# Tuning a nanobody against a HAD family hydrolase

The starting design is a 122-residue nanobody that sits against the C-terminal region of a HAD family hydrolase from Bacillota.

Target sequence: MRKKVVIFDWGDTVMRDFSEFSGPMVDWPRVEIIDGIEESLALISSQFITCLASNAGNSNAELMGLALERVGIRGYFTHLFTSKELGYNKPDSNFFKEIISRIGVNPSECIMIGNDYERDIVSSKMAGMETILYTEKRIEEPKQLADFVIRSMNDLIHLLNTWGD

Starting nanobody: QVQLAESGGGLVQAGGSLRLSCAASGRSVRFLNMGWFRQAPGKERDFVAGINIKNGRTYYADSVKGRFTITRDNYKNTLYLQMDSLKPEDTAVYYCKGVAVDRGTNEVHLVWGQGTLVTVSS

Co-folded model of the target and the binder:
């Protein structure tokens, strides 16, 4: 199926989730992108609609956007969604169904990239999306609903040829 | 563990031909893309040719278009590079590369061969 939309989780997928800090990420003493994400976003956003989608916790879409501005990558995203704007939390599959409804696409046209198997991968697969699990650790057991697993964000570009006609 | 092994390199006169082979061994992966790269002495490794495994589409560096042909034999799990009208500037170590997906985990990774030397004498 030809893909149109690439959806990223936020914490530990796009920006590092430092457990020692509290409150909205935009207010943290230090923020950091995941290695390789900017290069991948630059290429992906030139060809696909890009979306950032998070349960957010202490942030809404506006604060998430400001955190992205702190690291210079806000411009790579067409849509920013959190559970606060959507009315659902991951792993409720309605989280992703609401996203595809608002963007106006079919779930089979979407790719979800995230680091949390249950919240990101299982829930988006149940919504009908293609799934990419990002994990820096070696996978020792199967993650059946992850269509692909990558250990470096730089490996996303190797998958682009499978997303088109 | 998957491995790629190149063969078919050697010494050839300018204007001549060589056919490189890349045998994939290992039972646990499938490939999305495969290709050939080359590295001349003192230079960076450069793209030569590639093939998308699913749809068979091929890609070539401008410097080799019309002279080199990439093909794949699915039954032998072997990638080929037919190199015709060879020039001294084609002298390099040629490397096979694959984008592999582990069949059990779906993990994506690159696999490189050890390289095979091609020398084109003037």
């Amino acid at each position: 199926m030809r893909k149109k939309v690439v959806i990223f989780d936020w914490g530990d997928t796009v920006m590092r989730d430092f457990s020692e800090f509290s409150g909205p990420m935009v207010d943290w003493p230090r923020v950091e992108i995941i290695d390789g994400i900017e290069e991948s976003l630059a290429l992906i956003s030139s060809q696909f609609i890009t979306c950032l989608a998070s349960n957010a916790g202490n942030s809404n879409a506006e604060l998430m956007g400001l955190a992205l501005e702190r690291v210079g990558i806000r411009g790579y995203f067409t849509h920013l969604f959190t559970s606060k704007e959507l009315g659902y939390n991951k792993p409720d599959s309605n989280f992703f169904k609401e996203i595809i409804s608002r963007i106006g696409v079919n779930p089979s046209e979407c790719i979800m990239i995230g680091n949390d198997y249950e919240r990101d991968i299982v829930s988006s697969k149940m919504a009908g999306m293609e799934t990419i699990l990002y994990t820096e650790k070696r996978i020792e057991e199967p993650k059946q609903l992850a269509d692909f697993v990558i250990r470096s964000m730089n490996d996303l570009i190797h998958l682009l040829n499978t997303w088109g006609d | 563990q998957v491995q790629l092994a190149e063969s078919g390199g050697g010494l050839v006169q300018a204007g001549g031909s060589l056919r490189l082979s890349c045998a994939a061994s290992g039972r646990s992966v499938r490939f999305l893309n495969m290709g050939w790269f080359r590295q001349a002495p003192g230079k960076e490794r450069d793209f030569v040719a590639g093939i998308n495994i699913k749809n068979g589409r091929t890609y070539y560096a401008d410097s080799v278009k019309g002279r080199f042909t990439i093909t794949r034999d699915n039954y032998k799990n072997t990638l080929y590079l037919q190199m015709d009208s060879l020039k001294p500037e084609d002298t390099a170590v040629y490397y096979c590369k694959g984008v592999a997906v582990d069949r059990g985990t779906n993990e994506v990774h690159l696999v490189w061969g050890q390289g095979t030397l091609v020398t084109v004498s003037s």

Residues are numbered sequentially along each chain, without an antibody numbering scheme. Every structure and binding verdict here is computed, and none is measured.

CDR3 makes most of the contacts. Its Asn106 and Val108 form backbone hydrogen bonds with the target's Val149, pairing with a strand. Val108 also nestles among the target's Phe148, Ile150 and Leu159, and Glu107 forms a salt bridge with the target's Arg151. The nanobody's Val99 and Leu110 rest on His158 of a neighboring target helix.

Each variant is compared with the parent sequence, meaning the best design so far.

## The helix and the strand beside it

Consider glutamate in place of Arg30 in CDR1, with valine in place of Asn52 in CDR2. Predicted affinity falls far below the parent's, and no reliable pose emerges. The original residues only graze the target's Phe148 and Asn161, respectively, so lost contacts hardly explain the fall. The charge reversal or the new hydrophobic side chain could be responsible.

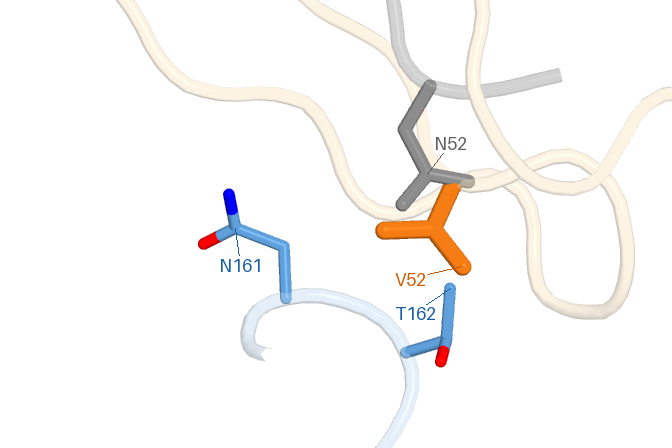
Valine in place of Asn52 near Asn161 and Thr162, with the old side chain gray, the new one orange and target residues blue. Throughout, dashed lines are the polar contacts of just the one model drawn; the discussion ignores those that don't recur across predictions.

With threonine in place of Asn52 and phenylalanine in place of CDR3's Glu107, the modelled interaction is essentially undisturbed. Thr52 sits more closely against the target's Asn161, which the nanobody's Tyr59 now reaches too. Phe107 trades the salt bridge for packing against the target's Val149, Ile150 and Arg151, while Asn106 loses touch with Phe148. Gains and losses may cancel, and the parent stays.

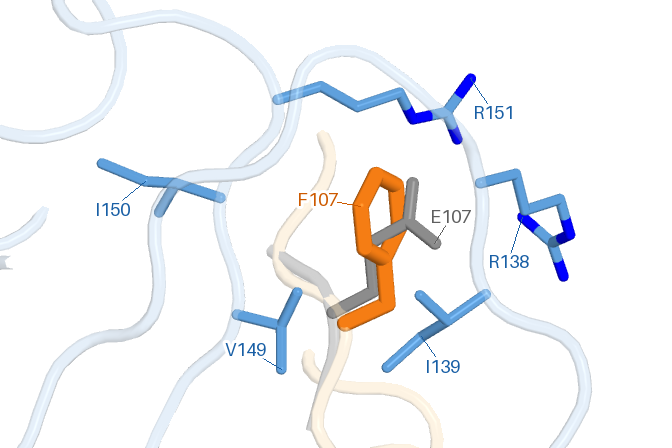
Phenylalanine in place of Glu107, beside the target's Val149, Ile150 and Arg151.

Next is arginine in place of Asn33 in CDR1: predicted binding holds steady. Asparagine only brushes the target's His158 and Asn161, whereas the longer arginine hydrogen-bonds to the His158 backbone and leans on Asn161. The cost of ordering such a flexible side chain may offset those contacts, and it is not kept.

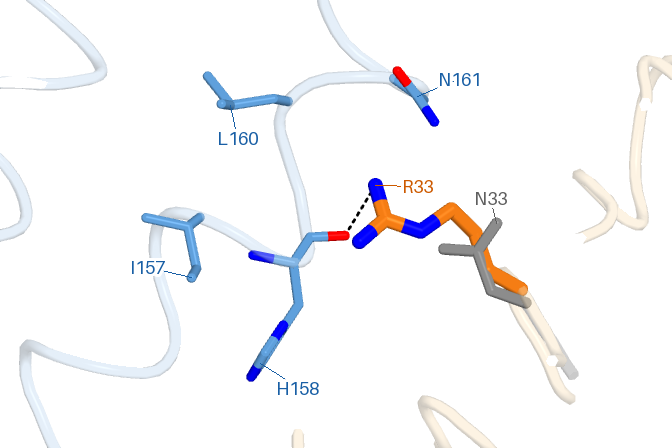
Arginine in place of Asn33, near the target's His158 and Asn161.

The variant with tyrosine in place of Val101 in CDR3 is predicted to be a far weaker binder. Valine lies against the target's Phe148, but with tyrosine the complex cannot be placed with confidence. This spot may suit a compact, nonpolar side chain more than a second aromatic ring.

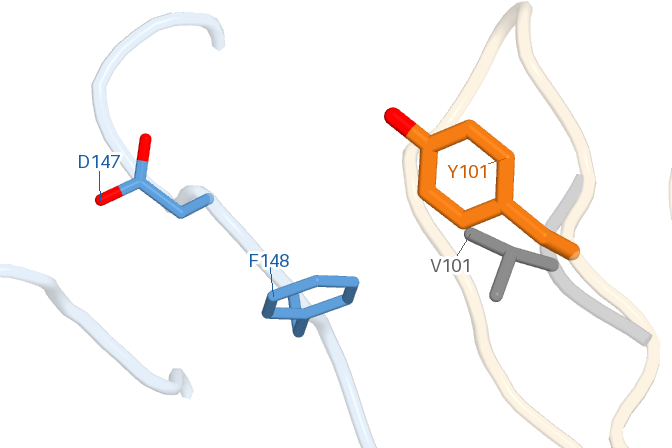
Tyrosine in place of Val101, near the target's Asp147 and Phe148.

Take serine in place of Asn52 and threonine in place of Val108. Computed affinity drops sharply, leaving no dependable pose. Threonine is shaped like valine but would bring a hydroxyl into the target's hydrophobic patch of Phe148, Ile150 and Leu159. That is a plausible cause, although the loss of Asn52's light contact with Asn161 cannot be excluded.

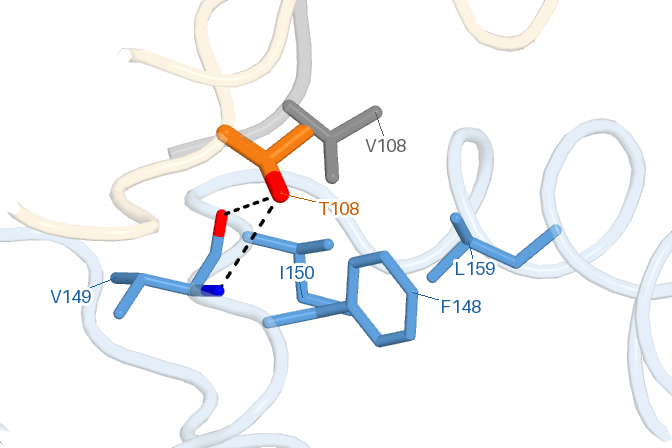
Threonine in place of Val108, among the target's Phe148, Val149, Ile150 and Leu159.

With histidine in place of Asn33 and methionine in place of Val99, the predicted interaction is badly undermined and the pose becomes uncertain. Both original residues face the target's His158, Val99 more closely. Enlarging them together may crowd the helix. Position 33 accepted arginine, which casts some suspicion on methionine without isolating it.

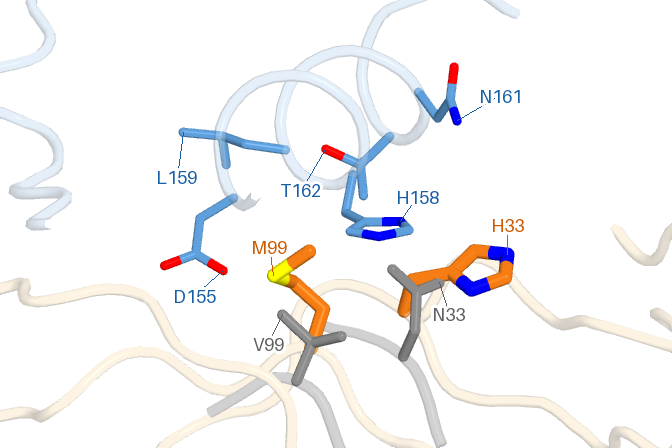
Methionine in place of Val99 and histidine in place of Asn33, along the target helix around His158 and Asn161.

Now phenylalanine in place of both Leu32 in CDR1 and Asn106 in CDR3: modelled binding deteriorates greatly, with no trustworthy pose. In the parent, Leu32 touches the target's Phe148 and Thr162, while Asn106 hydrogen-bonds to the Ala146 backbone and pairs with Val149. Either ring could be too bulky, and phenylalanine's side chain cannot replace asparagine's hydrogen bonding.

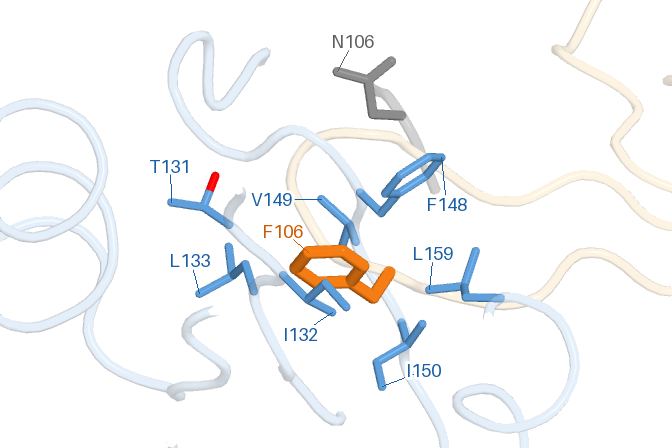
Phenylalanine in place of Asn106, laid onto the parent's pose near the target's Phe148, Val149 and Ile150.

The variant with serine in place of Val108 is expected to bind far more weakly, and it too lacks a credible pose. This time the mutation stands alone. Serine could still supply the backbone bond to the target's Val149, so the likelier problem is lost nonpolar packing against Phe148, Ile150 and Leu159. The same reading fits the threonine variant.

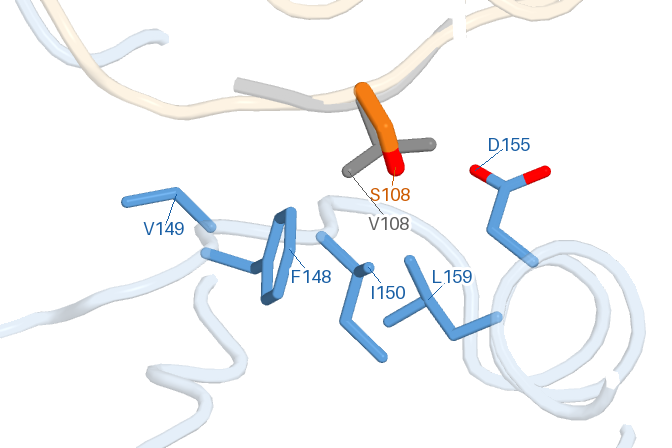
Serine in place of Val108, laid onto the parent's pose beside the target's Phe148, Ile150 and Leu159.

Consider valine in place of Leu32. Predicted affinity rises, and this becomes the parent sequence. The shorter side chain keeps contact with the target's Thr162 and gives up Phe148, while the nanobody's Tyr59 comes to rest on Asn161. Less bulk may let the nanobody settle against the helix. The Tyr59 contact appeared earlier without a net gain, so it is an incomplete explanation.

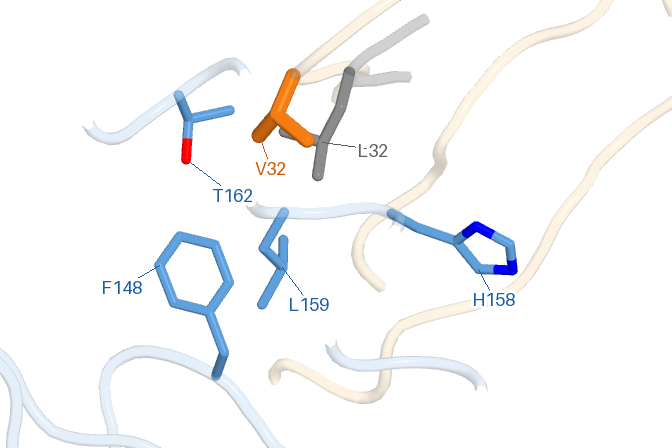
Valine in place of Leu32, near the target's Phe148 and Thr162.

## The loops at either end of the site

With tyrosine in place of Asn55 in CDR2 and phenylalanine in place of Gly104 in CDR3, the computed interaction is severely weakened and no convincing pose remains. In the parent, Asn55 lies against the target's terminal Asp165, and Gly104 skims Pro142. Either ring might disturb its loop, and this pair cannot tell us which.

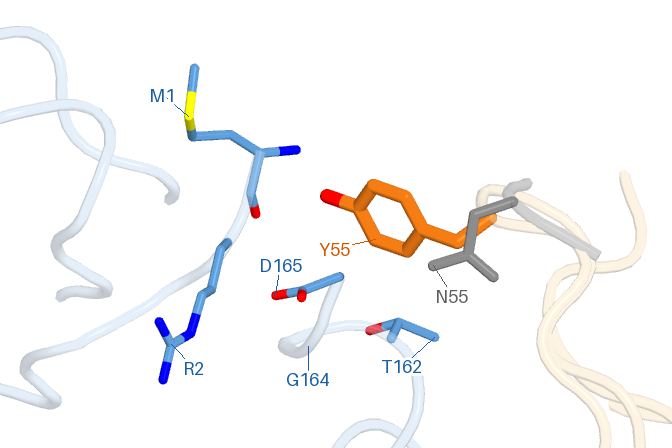
Tyrosine in place of Asn55, laid onto the parent's pose near the target's Gly164 and Asp165.

Then comes tryptophan in place of Gly104: predicted binding improves, and the mutation is carried forward. Where glycine offered almost no surface, tryptophan lies against the target's Pro142, a favorable kind of partner for an aromatic ring. The nanobody's Asn33 also gains a hydrogen bond to the His158 backbone. Since a large ring fits here, Tyr55 becomes the likelier culprit in the previous variant.

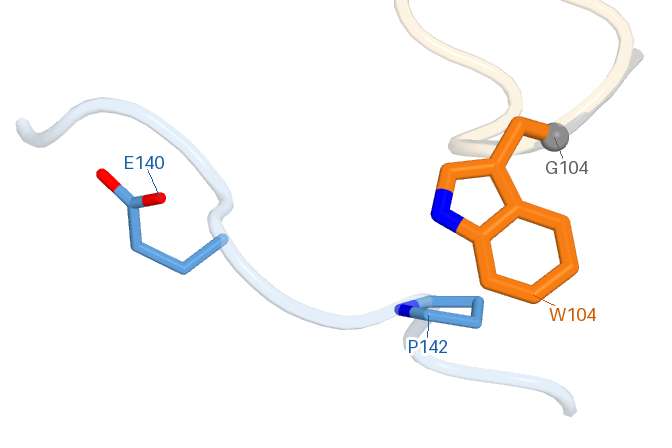
Tryptophan in place of Gly104, beside the target's Glu140 and Pro142.

## Around His158, Asn161 and the strand edge

The variant with tyrosine in place of Val99 is modelled as a much weaker binder, with an unresolved pose. Valine fits against the target's His158. Together with the methionine variant, this suggests there is little room for anything larger.

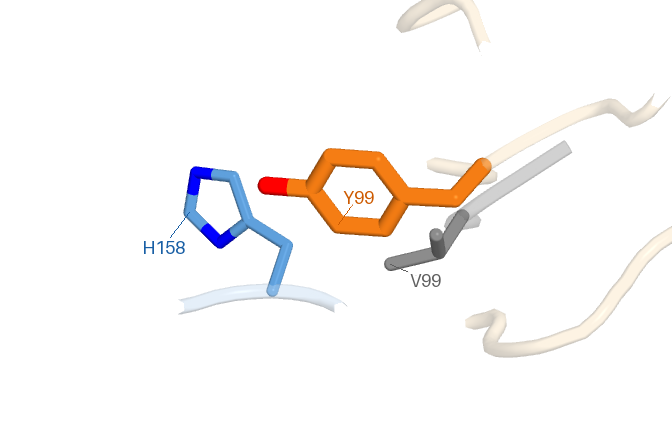
Tyrosine in place of Val99, next to the target's His158.

Take threonine in place of Asn52 and glutamate in place of Leu110 in CDR3. Predicted affinity goes up, and both enter the parent sequence. Glu110 keeps leucine's contact with the target's His158 and adds a hydrogen bond, which suits a histidine's polar ring. Thr52 loses the bond that Asn52 by now makes to the target's Asn161 backbone, but the nanobody's Arg57 gains one there. Neither mutation can take the credit alone.

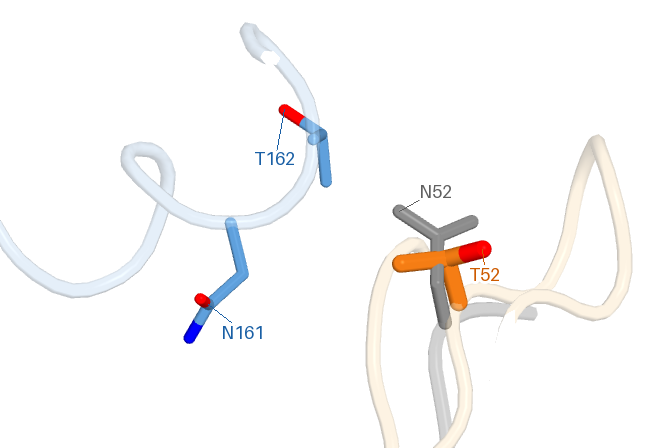
Threonine in place of Asn52, near the target's Asn161 and Thr162.

With glycine in place of Asn55 and arginine in place of Asn106, the computed interaction is about the same, so the parent stays. Gly55 gives up a hydrogen bond to the target's Asp165. Arg106 loses contact with Asp147, but preserves the bonds to Ala146 and Val149 and reaches the Gln144 backbone. Position 106 apparently accepts a longer side chain that can still donate hydrogen bonds.

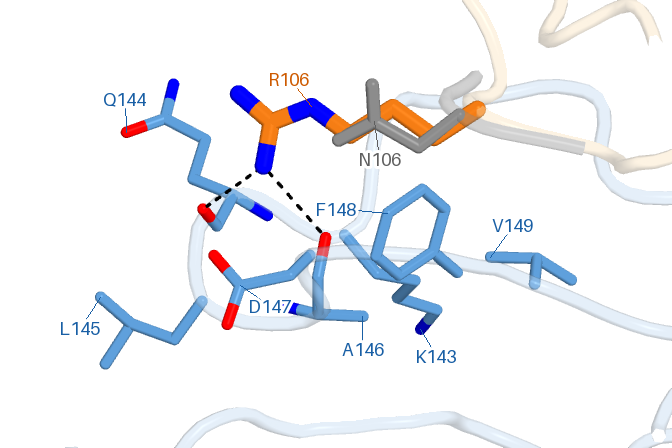
Arginine in place of Asn106, along the target's Gln144 to Val149.

Now glutamate in place of Asn33 and arginine in place of Lys97 at the base of CDR3: modelled binding improves, and both are kept. The old residues make only glancing contact with the helix. Glu33 hydrogen-bonds to the target's Asn161 and rests against it, while Arg97 hydrogen-bonds to His158. These polar partners seem to suit the helix face, though their separate contributions are unknown.

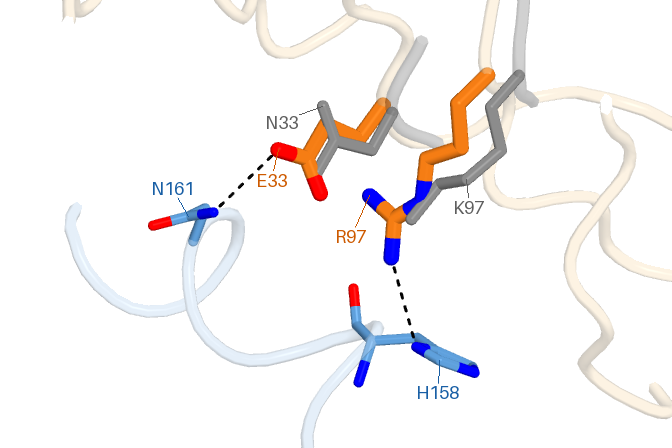
Glutamate in place of Asn33 and arginine in place of Lys97, facing the target's His158 and Asn161.

The variant with aspartate in place of Val101 is predicted to bind far more weakly. Aspartate still touches the target's Phe148, while the nanobody's Asn55 loses contact with Asp165. A negative charge against an aromatic ring, near the target's acidic Asp147, is probably a poor substitute for valine's nonpolar surface.

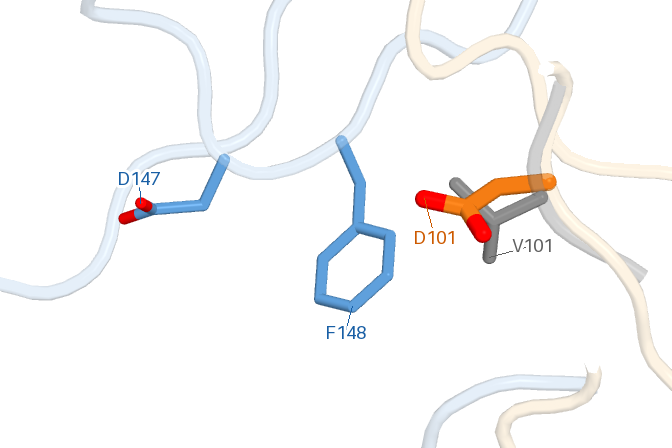
Aspartate in place of Val101, near the target's Asp147 and Phe148.

## What this target wants

The best design carries Val32, Glu33, Thr52, Arg97, Trp104 and Glu110. It is predicted to bind far better than the start, with a confidently modelled interface.

Final nanobody: QVQLAESGGGLVQAGGSLRLSCAASGRSVRFVEMGWFRQAPGKERDFVAGITIKNGRTYYADSVKGRFTITRDNYKNTLYLQMDSLKPEDTAVYYCRGVAVDRWTNEVHEVWGQGTLVTVSS

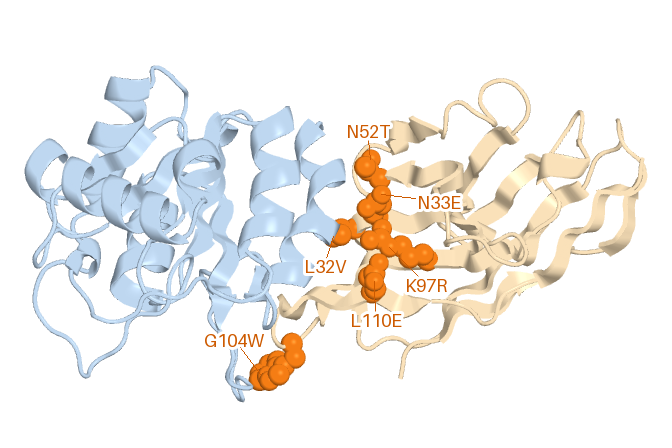
The final complex, with the target pale blue, the nanobody pale orange and side chains that differ from the start as orange spheres.

The predictions favor a CDR3 that pairs with the target's Val149 through the backbone of positions 106 and 108, with a hydrogen-bond donor side chain at 106. They favor compact, nonpolar valines at 108 against Phe148, Ile150 and Leu159, at 101 against Phe148, at 99 against His158 and at 32 against Thr162. Bulk pays at 104, where tryptophan covers Pro142.

Around that core, the models prefer polar partners, though these arrived in pairs. The nanobody's Arg97 and Glu110 meet His158, its Glu33 and Tyr59 bond to Asn161, and its Thr52 and Arg57 engage Asp165, the arginine through a salt bridge.

The predictions argue most clearly against a small polar residue at 108, tyrosine at 99 or 101, and a negative charge at 101. Aromatic rings at 32, 55 and 106 are also suspect, but only on the evidence of double mutations.